User: The target is a hemerythrin-like domain-containing protein from Bacteroidota: MSTKPLKRVPQLQSLSRDHHHGLLLSWKIRKGFSMNINPKRIKDYVDWFWISQLKDHFILEETYVFPLLGNNHPLIKKALSEHNKIQNLIEDSSDIITSLYALEEVLEAHIRFEERILFQEIQKTTTPEMYHESLLKHDQNLDCHIWPDEFWKS

The starting binder is this nanobody: QVQLQESGGGLEQAGDSLRLSCAASGLTSSYGEMGWFRQAPGKEREFVAYIVWDPGITYYTNSVKGRFTISRDNAKNTVYLQMNSLKPEDTAVYYCARNEYGLFDSEEEDYDYWGQGTQVTVSS

The two are predicted to dock like this:
Amino acid sequence: MSTKPLKRVPQLQSLSRDHHHGLLLSWKIRKGFSMNINPKRIKDYVDWFWISQLKDHFILEETYVFPLLGNNHPLIKKALSEHNKIQNLIEDSSDIITSLYALEEVLEAHIRFEERILFQEIQKTTTPEMYHESLLKHDQNLDCHIWPDEFWKS
Amino acid sequence: QVQLQESGGGLEQAGDSLRLSCAASGLTSSYGEMGWFRQAPGKEREFVAYIVWDPGITYYTNSVKGRFTISRDNAKNTVYLQMNSLKPEDTAVYYCARNEYGLFDSEEEDYDYWGQGTQVTVSS
């Protein structure tokens, strides 16, 4: 009698929790535009979120997760390309309105790709022993700092 | 273990209101996602609404927008679906569901835990 597997293996659960906050960032960008918030205020939050949360999340994935399928795997090439695109959109200061609109779409699509396709494929081809212990410790090392300009609230 | 228990279903007339409740236990995250789905006779189960607990973001399928309201009582770990202006096409078994990761998702495949369902019948 087989048991139904967990949707997310324990070693990836903390990264899926990070994805909530990434989708929340995309929502906050959309909310800010819908409220006619000065794009500079939205951009300042994005820059803080990148430095405080998203950059390290990408590093953990590139270091400990993506190699589990191998860097030549088509899904990993796609994920790495999307990481680069997201970083470039965040770092682009030439037209922040255009880059913020693109970022919220690209980031959301990337997270859904990882959740629905990439992480599912990784889980099918791995055993618990293949995962690095840093993945289980990840939640312990990330405390949210309070951002003082909560522009997405009224 | 996460366990979900729906209640509040019943027989109503078109134009009436009904409130469903979903009591949750065993939750592991305060920012998870709770959803309502429904299955009409002979149809596939379909998305109705979700609420992402923190910061309380809601989303509705088009056919219920403006008529249904999803909400949560933090103290009771209970999610509600207030159904106003009921129509015969709202007749279905209504299911409460939970996604522990709060992924803003209307796809049933992304929900890990399900209640048993509660019947709502709307007569013309």

Where do they meet?

Reply: On the target's helices and its N-terminal loop. Target Leu23, Leu24 and Trp27 form a hydrophobic patch beside His20, while Lys7, Arg112 and Arg116 supply positive charge. The binder engages mainly through CDR3, with support from Tyr31 in CDR1 and Pro55 and Ile57 in CDR2. Numbering is sequential along each chain, with no antibody scheme. All structures and binding effects here are computed, and no binder has been made or tested.

User: What does I57S do?

Reply: It is predicted to weaken binding. Binder Ile57 rests against target Trp27, which the small, polar serine hardly reaches, so lost hydrophobic contact is the likely cost. The starting design remains the current lead.

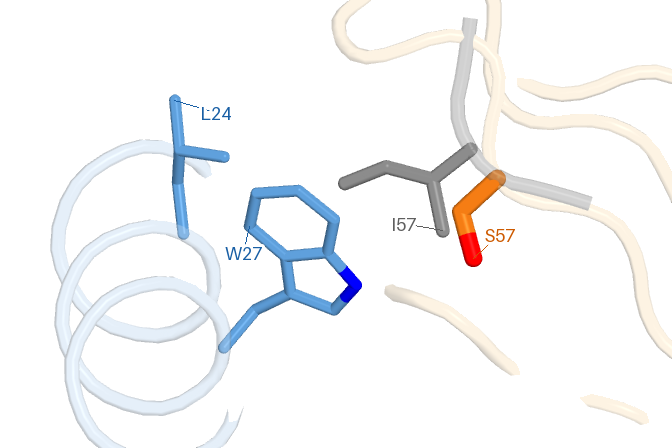
I57S near target Leu24 and Trp27, with the old side chain gray, the new one orange and target residues blue. These views use one predicted model apiece and draw its polar contacts as dashes; the text goes by what most predictions agree on, which may be fewer bonds.

User: And D110E, in CDR3?

Reply: This substitution is predicted to improve binding. Binder Asp110 forms a salt bridge with target Arg116. Glutamate, one carbon longer, bridges to target Lys7 while still lying against Arg116, so reaching both may be the benefit. This design becomes the current lead.

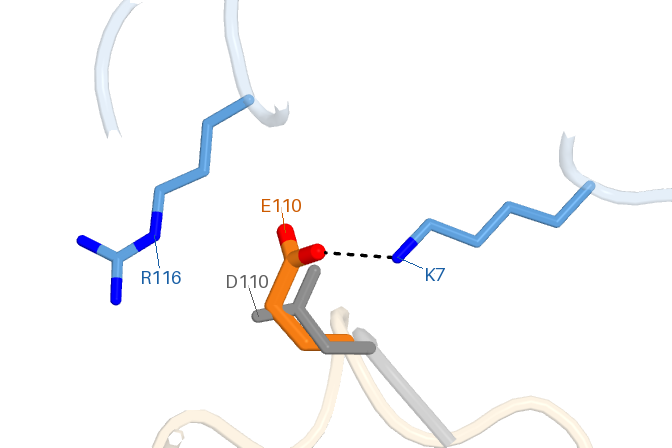
D110E with target Lys7 and Arg116.

User: What about D54N/L103E?

Reply: The pair is predicted to impair binding severely, and no reliable pose emerges. Binder Asp54 only grazes target His20, whereas Leu103 nestles against target His19, Leu23 and Glu115. A carboxylate beside Glu115 could be repelled, though the two substitutions cannot be judged separately.

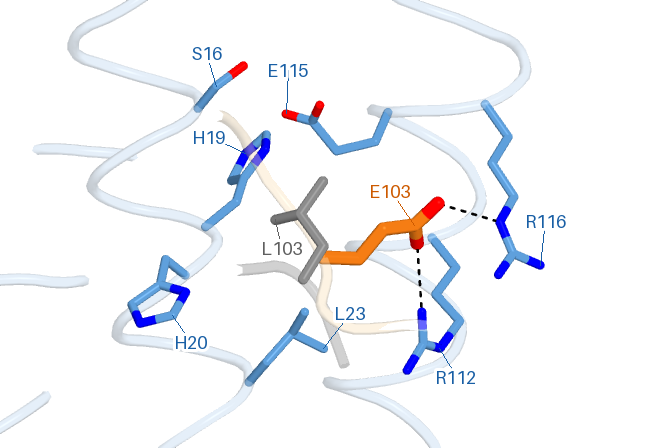
L103E amid target His19, Leu23, Arg112 and Glu115.

User: How does I57Y fare?

Reply: It is predicted to weaken binding. Tyrosine lies against target Trp27 just as isoleucine does, so the contacts do not explain the loss. The binder keeps Ile57.

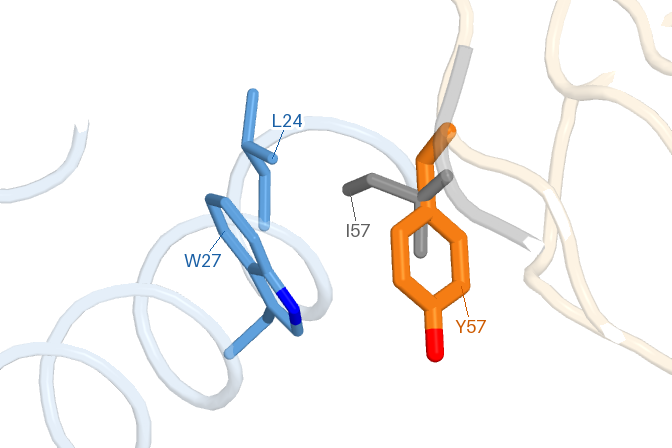
I57Y beside target Leu24 and Trp27.

User: What happens with P55V/S106T?

Reply: Predicted binding is essentially unchanged, so the current lead stays. Valine takes over proline's contact with target Leu24, and binder position 106 has no lasting contact either way. Elsewhere, binder Asp54 gains a hydrogen bond to target His20, while binder Tyr101 loses touch with target Arg17.

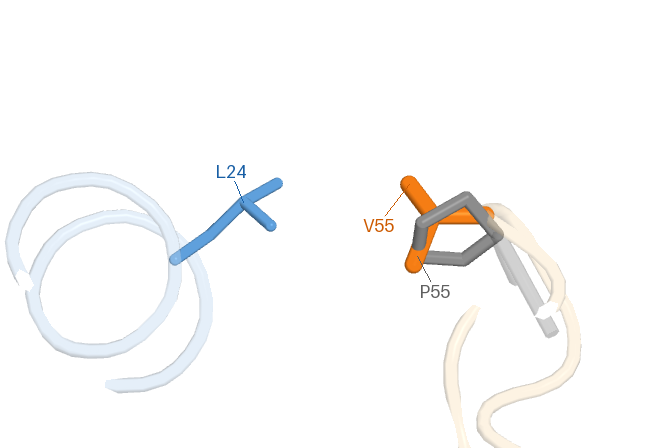
P55V next to target Leu24.

User: And F104Y/E107D?

Reply: This design is predicted to weaken binding greatly, leaving no dependable pose. Binder Phe104 sits on target Leu23 and Leu24, with a backbone hydrogen bond to target Arg112, while binder Glu107 only brushes target Arg116. Burying a hydroxyl among leucines is plausibly costly, but the shorter acid may contribute too.

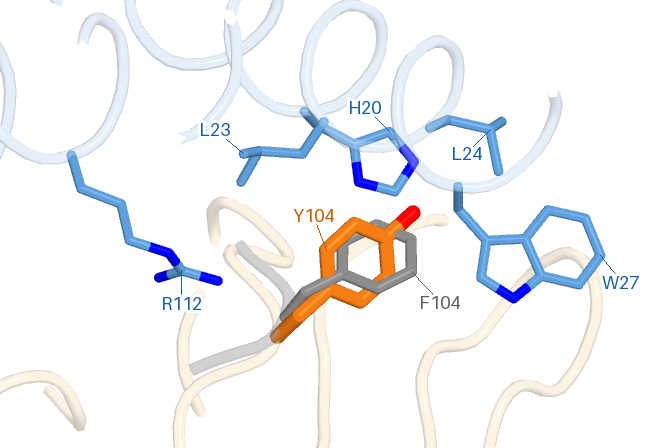
F104Y among target His20, Leu23, Leu24, Trp27 and Arg112.

User: What does G102Q change?

Reply: It is predicted to impair binding. Binder Gly102 hydrogen-bonds through its backbone to target His20. Glutamine instead bonds to target Arg112 and Arg116 and touches Glu115, and the pose shifts. Binder Leu103 trades target His19 and Glu115 for Leu24, and binder Tyr31 picks up target His21. The new bonds apparently do not repay the displacement, so glycine stays.

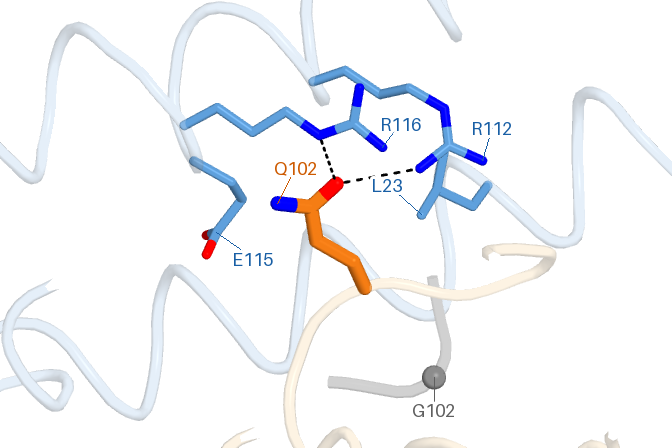
G102Q with target Leu23, Arg112, Glu115 and Arg116, the old binder overlaid on the new pose.

User: How about V52L/E110D?

Reply: Together they are predicted to weaken binding. Either residue at binder position 52 scarcely reaches target His20. Returning to Asp110 exchanges the salt bridge with target Lys7 for one with Arg116, undoing the earlier gain, which probably accounts for the decline.

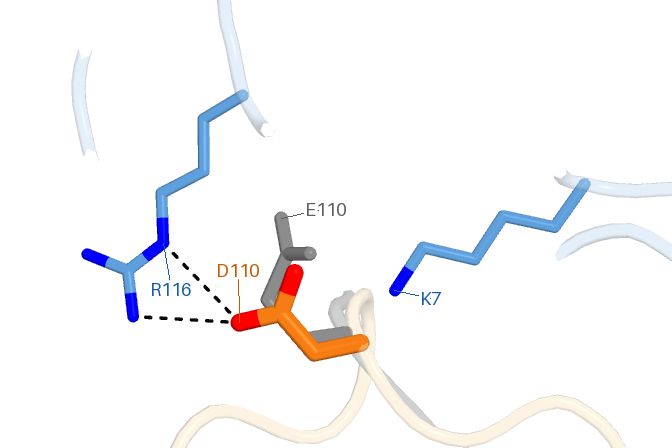
E110D with target Lys7 and Arg116.

User: And Y101T/D112Q?

Reply: These are predicted to impair binding sharply, with no trustworthy pose. Binder Tyr101 lies across target Arg8, Ser16 and Arg17. Binder Asp112 touches target Lys7 and has a backbone hydrogen bond with target Lys4. Losing the broad ring, the negative charge near those lysines, or both could be responsible.

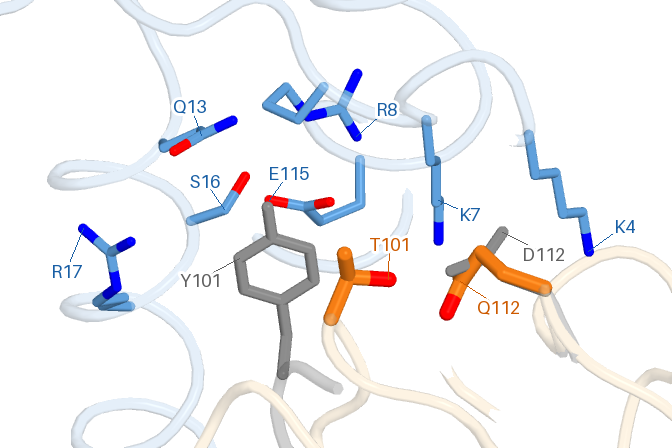
Y101T/D112Q overlaid on the earlier pose, near target Lys4, Lys7, Arg8, Ser16 and Arg17.

User: What comes of I57L/Y101W?

Reply: The combination is predicted to weaken binding greatly. Leucine still meets target Trp27, and tryptophan keeps target Arg8 and Ser16 while exchanging Arg17 for Lys7 and Gln13. These contacts do not explain so large a loss, and neither substitution is kept.

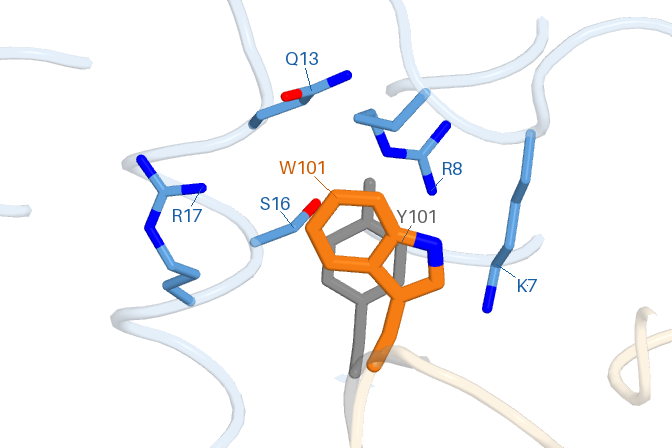
Y101W among target Lys7, Arg8, Gln13, Ser16 and Arg17.

User: What about V52L/P55V?

Reply: This pairing is predicted to strengthen binding, and it joins Glu110 in the current lead. The direct contacts hardly change: binder Leu52 grazes target His20, and Val55 rests on target Leu24. However, His20 gains a hydrogen bond from binder Asp54 and contact with binder Leu103, suggesting that the loops settle better around it. That bond also appears with P55V/S106T, so it is unlikely to be the whole explanation.

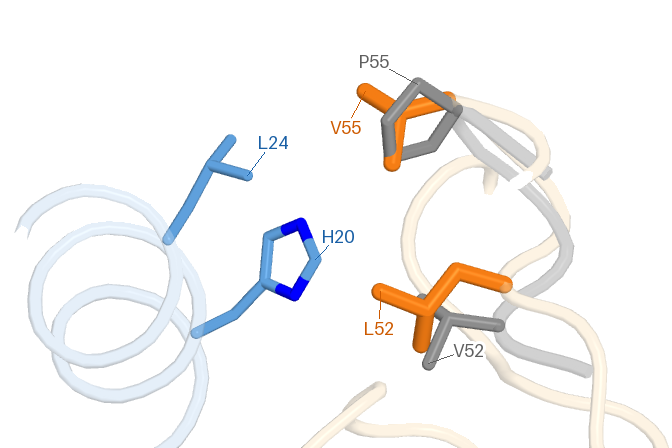
V52L/P55V beside target His20 and Leu24.

User: And D105N/E110D?

Reply: Binding is predicted to stay about level, and the current lead stands. Binder Asp105 forms salt bridges with target Arg112 and Arg116, whereas asparagine keeps only a hydrogen bond to Arg112. Meanwhile, binder position 110 switches its salt bridge from target Lys7 to Arg116, perhaps compensating by giving that arginine a new partner.

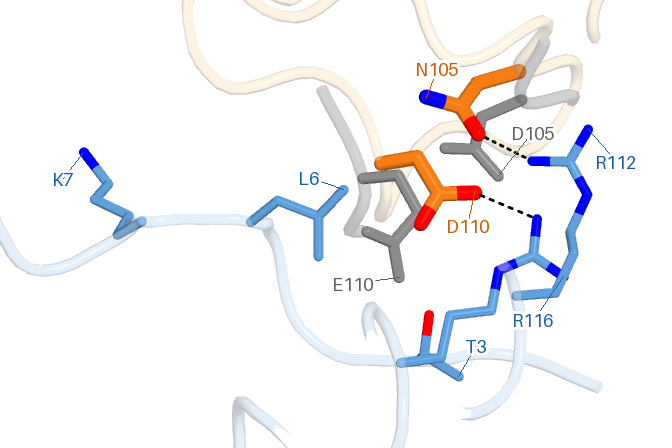
D105N/E110D near target Lys7, Arg112 and Arg116.

User: How does L103Y/E110S do?

Reply: It is predicted to impair binding. Binder Tyr103 adds a hydrogen bond to target Glu115 but lacks leucine's contacts with target His19 and His20. Serine gives up the salt bridge to target Lys7, and binder Tyr101 loses target Gln13. Poorer fit and lost charge may both matter.

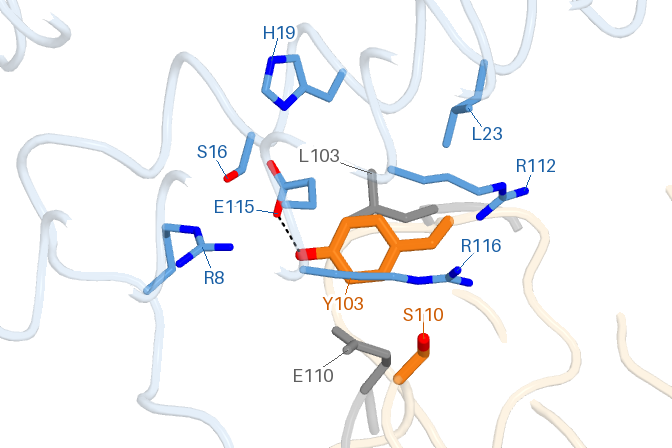
L103Y/E110S with target His19, Leu23, Arg112, Glu115 and Arg116.

User: What does L52H do?

Reply: This single substitution is predicted to weaken binding severely. Histidine touches and hydrogen-bonds to target His20, which leucine only skims. Yet binder Leu103 loses His20, and binder Phe104 gains it while leaving target Trp27. A polar ring here may disturb the neighbouring packing or be costly to strip of water, so Leu52 stays.

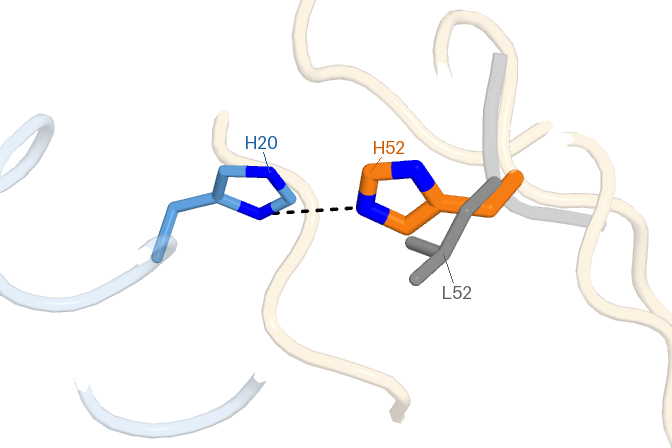
L52H next to target His20.

User: And F104W?

Reply: It is predicted to impair binding. Tryptophan preserves the contacts with target Leu23, Leu24 and Trp27 and the backbone bond to Arg112. Binder Tyr101 gains a hydrogen bond to target Gln13, but binder Leu103 loses target His20. The larger ring may crowd its neighbour, though the contacts give only a hint.

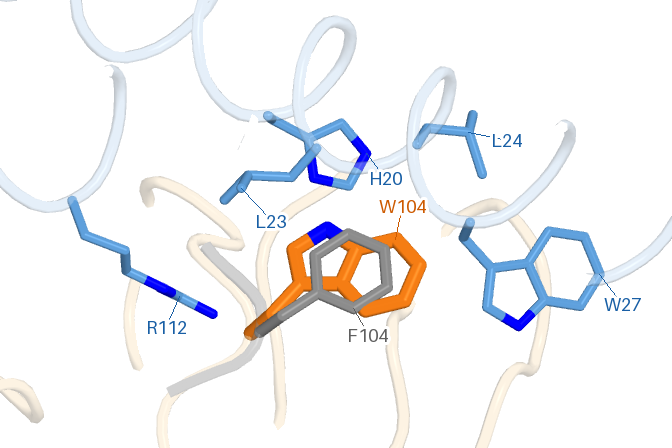
F104W among target His20, Leu23, Leu24, Trp27 and Arg112.

User: What happens with N99D/Y101L?

Reply: This design is predicted to improve binding and becomes the current lead. Binder Asn99 has no stable partner, but aspartate forms a salt bridge with target Lys7. Binder Leu101 also leans on Lys7, abandoning tyrosine's contacts with target Arg8, Gln13, Ser16 and Arg17, and binder Leu103 loses target His20. Lysine offers both a charged tip and a hydrocarbon stem, so engaging both may outweigh the losses, though neither substitution can take sole credit.

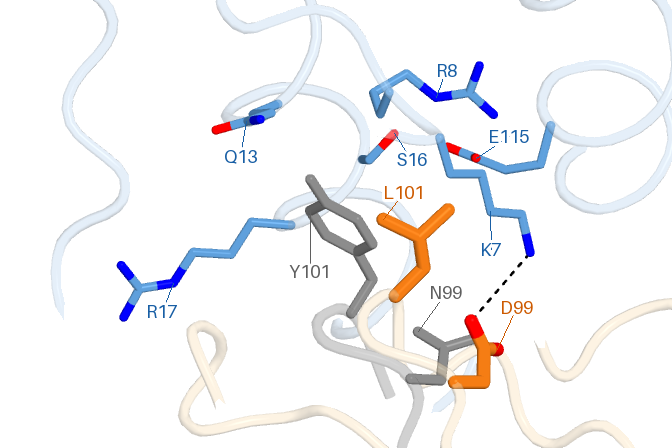
N99D/Y101L near target Lys7, Arg8, Gln13, Ser16 and Arg17.

User: How about L52M/D99L?

Reply: The two are predicted to weaken binding. Binder Leu99 cannot form the salt bridge to target Lys7, and Met52 only brushes target His20, against which Leu52 now rests. Binder Leu101 gains target Ser16, while Phe104 loses target Trp27. The missing charge pair is a plausible cause, but it is not isolated.

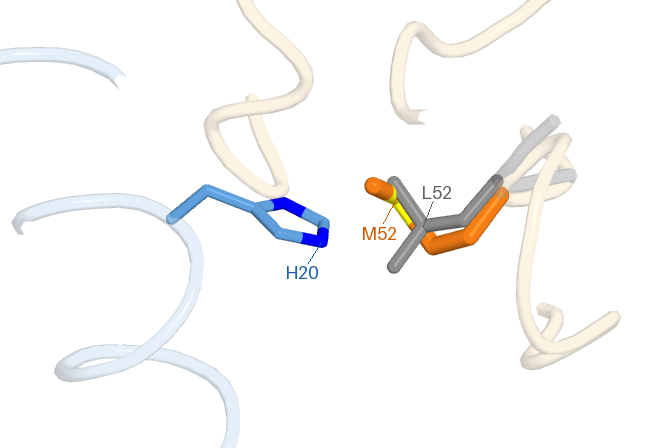
L52M beside target His20.

User: And I57M/D105E?

Reply: That pair is predicted to impair binding. Methionine still touches target Trp27, and glutamate keeps the salt bridges to target Arg112 and Arg116. Binder Leu101 gains target Ser16 and binder Asp112 bonds to the backbone of target Lys7, but binder Phe104 loses Trp27. The longer, more flexible side chains may hold the same partners less snugly.

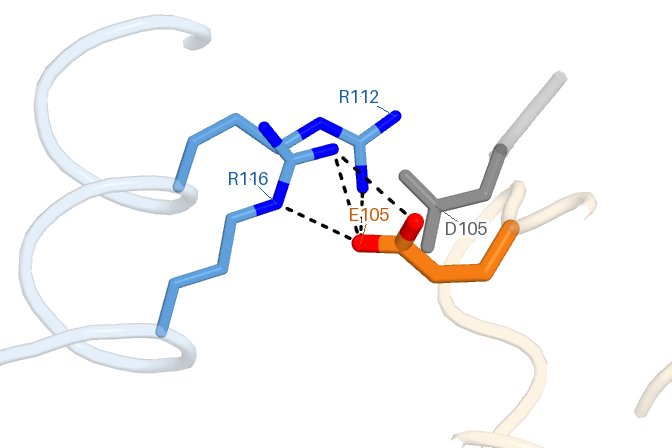
D105E with target Arg112 and Arg116.

User: Which design comes out best overall?

Reply: The one carrying V52L/P55V/N99D/Y101L/D110E. It is predicted to bind far more strongly than the starting nanobody, and its interface is modelled with confidence.

Its sequence is: QVQLQESGGGLEQAGDSLRLSCAASGLTSSYGEMGWFRQAPGKEREFVAYILWDVGITYYTNSVKGRFTISRDNAKNTVYLQMNSLKPEDTAVYYCARDELGLFDSEEEEYDYWGQGTQVTVSS

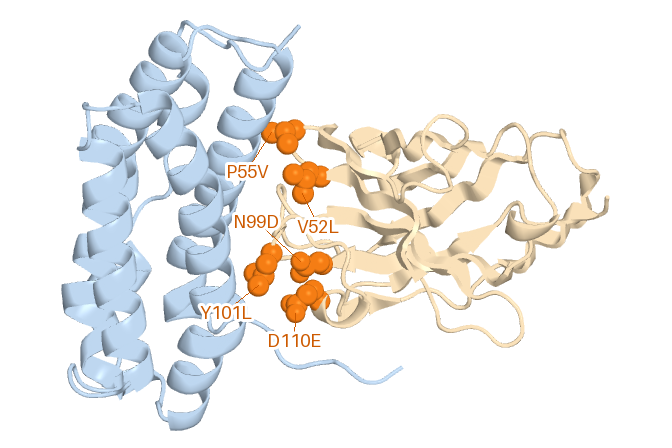
The final complex, with the target pale blue, the binder pale orange and side chains that differ from the start as orange spheres.

User: So what does this target want from a binder?

Reply: The predictions favor a hydrophobic centre bordered by acids. Binder Leu103 and Phe104 cover target Leu23, with Phe104 extending to Leu24 and Trp27, and both make backbone bonds to target Arg112. Binder Ile57 also meets Trp27 and is preferred over serine or tyrosine. Around target His20, the favored binder residues are Tyr31, Asp54, Gly102 and Leu52, the last paired with Val55.

For charge, the predictions favor binder Asp105 facing target Arg112 and Arg116, the longer Glu110 spanning target Lys7 and Arg116, and binder Asp99 and Asp112 joining Leu101 around Lys7.

They argue against histidine at binder position 52, glutamine at 102 and tryptophan at 104. More tentatively, since these occur only in paired substitutions, they disfavor glutamate or tyrosine at 103, tyrosine at 104, and threonine or tryptophan at 101. An added hydrogen bond is best treated with caution when it disturbs the modelled packing of Leu103 and Phe104.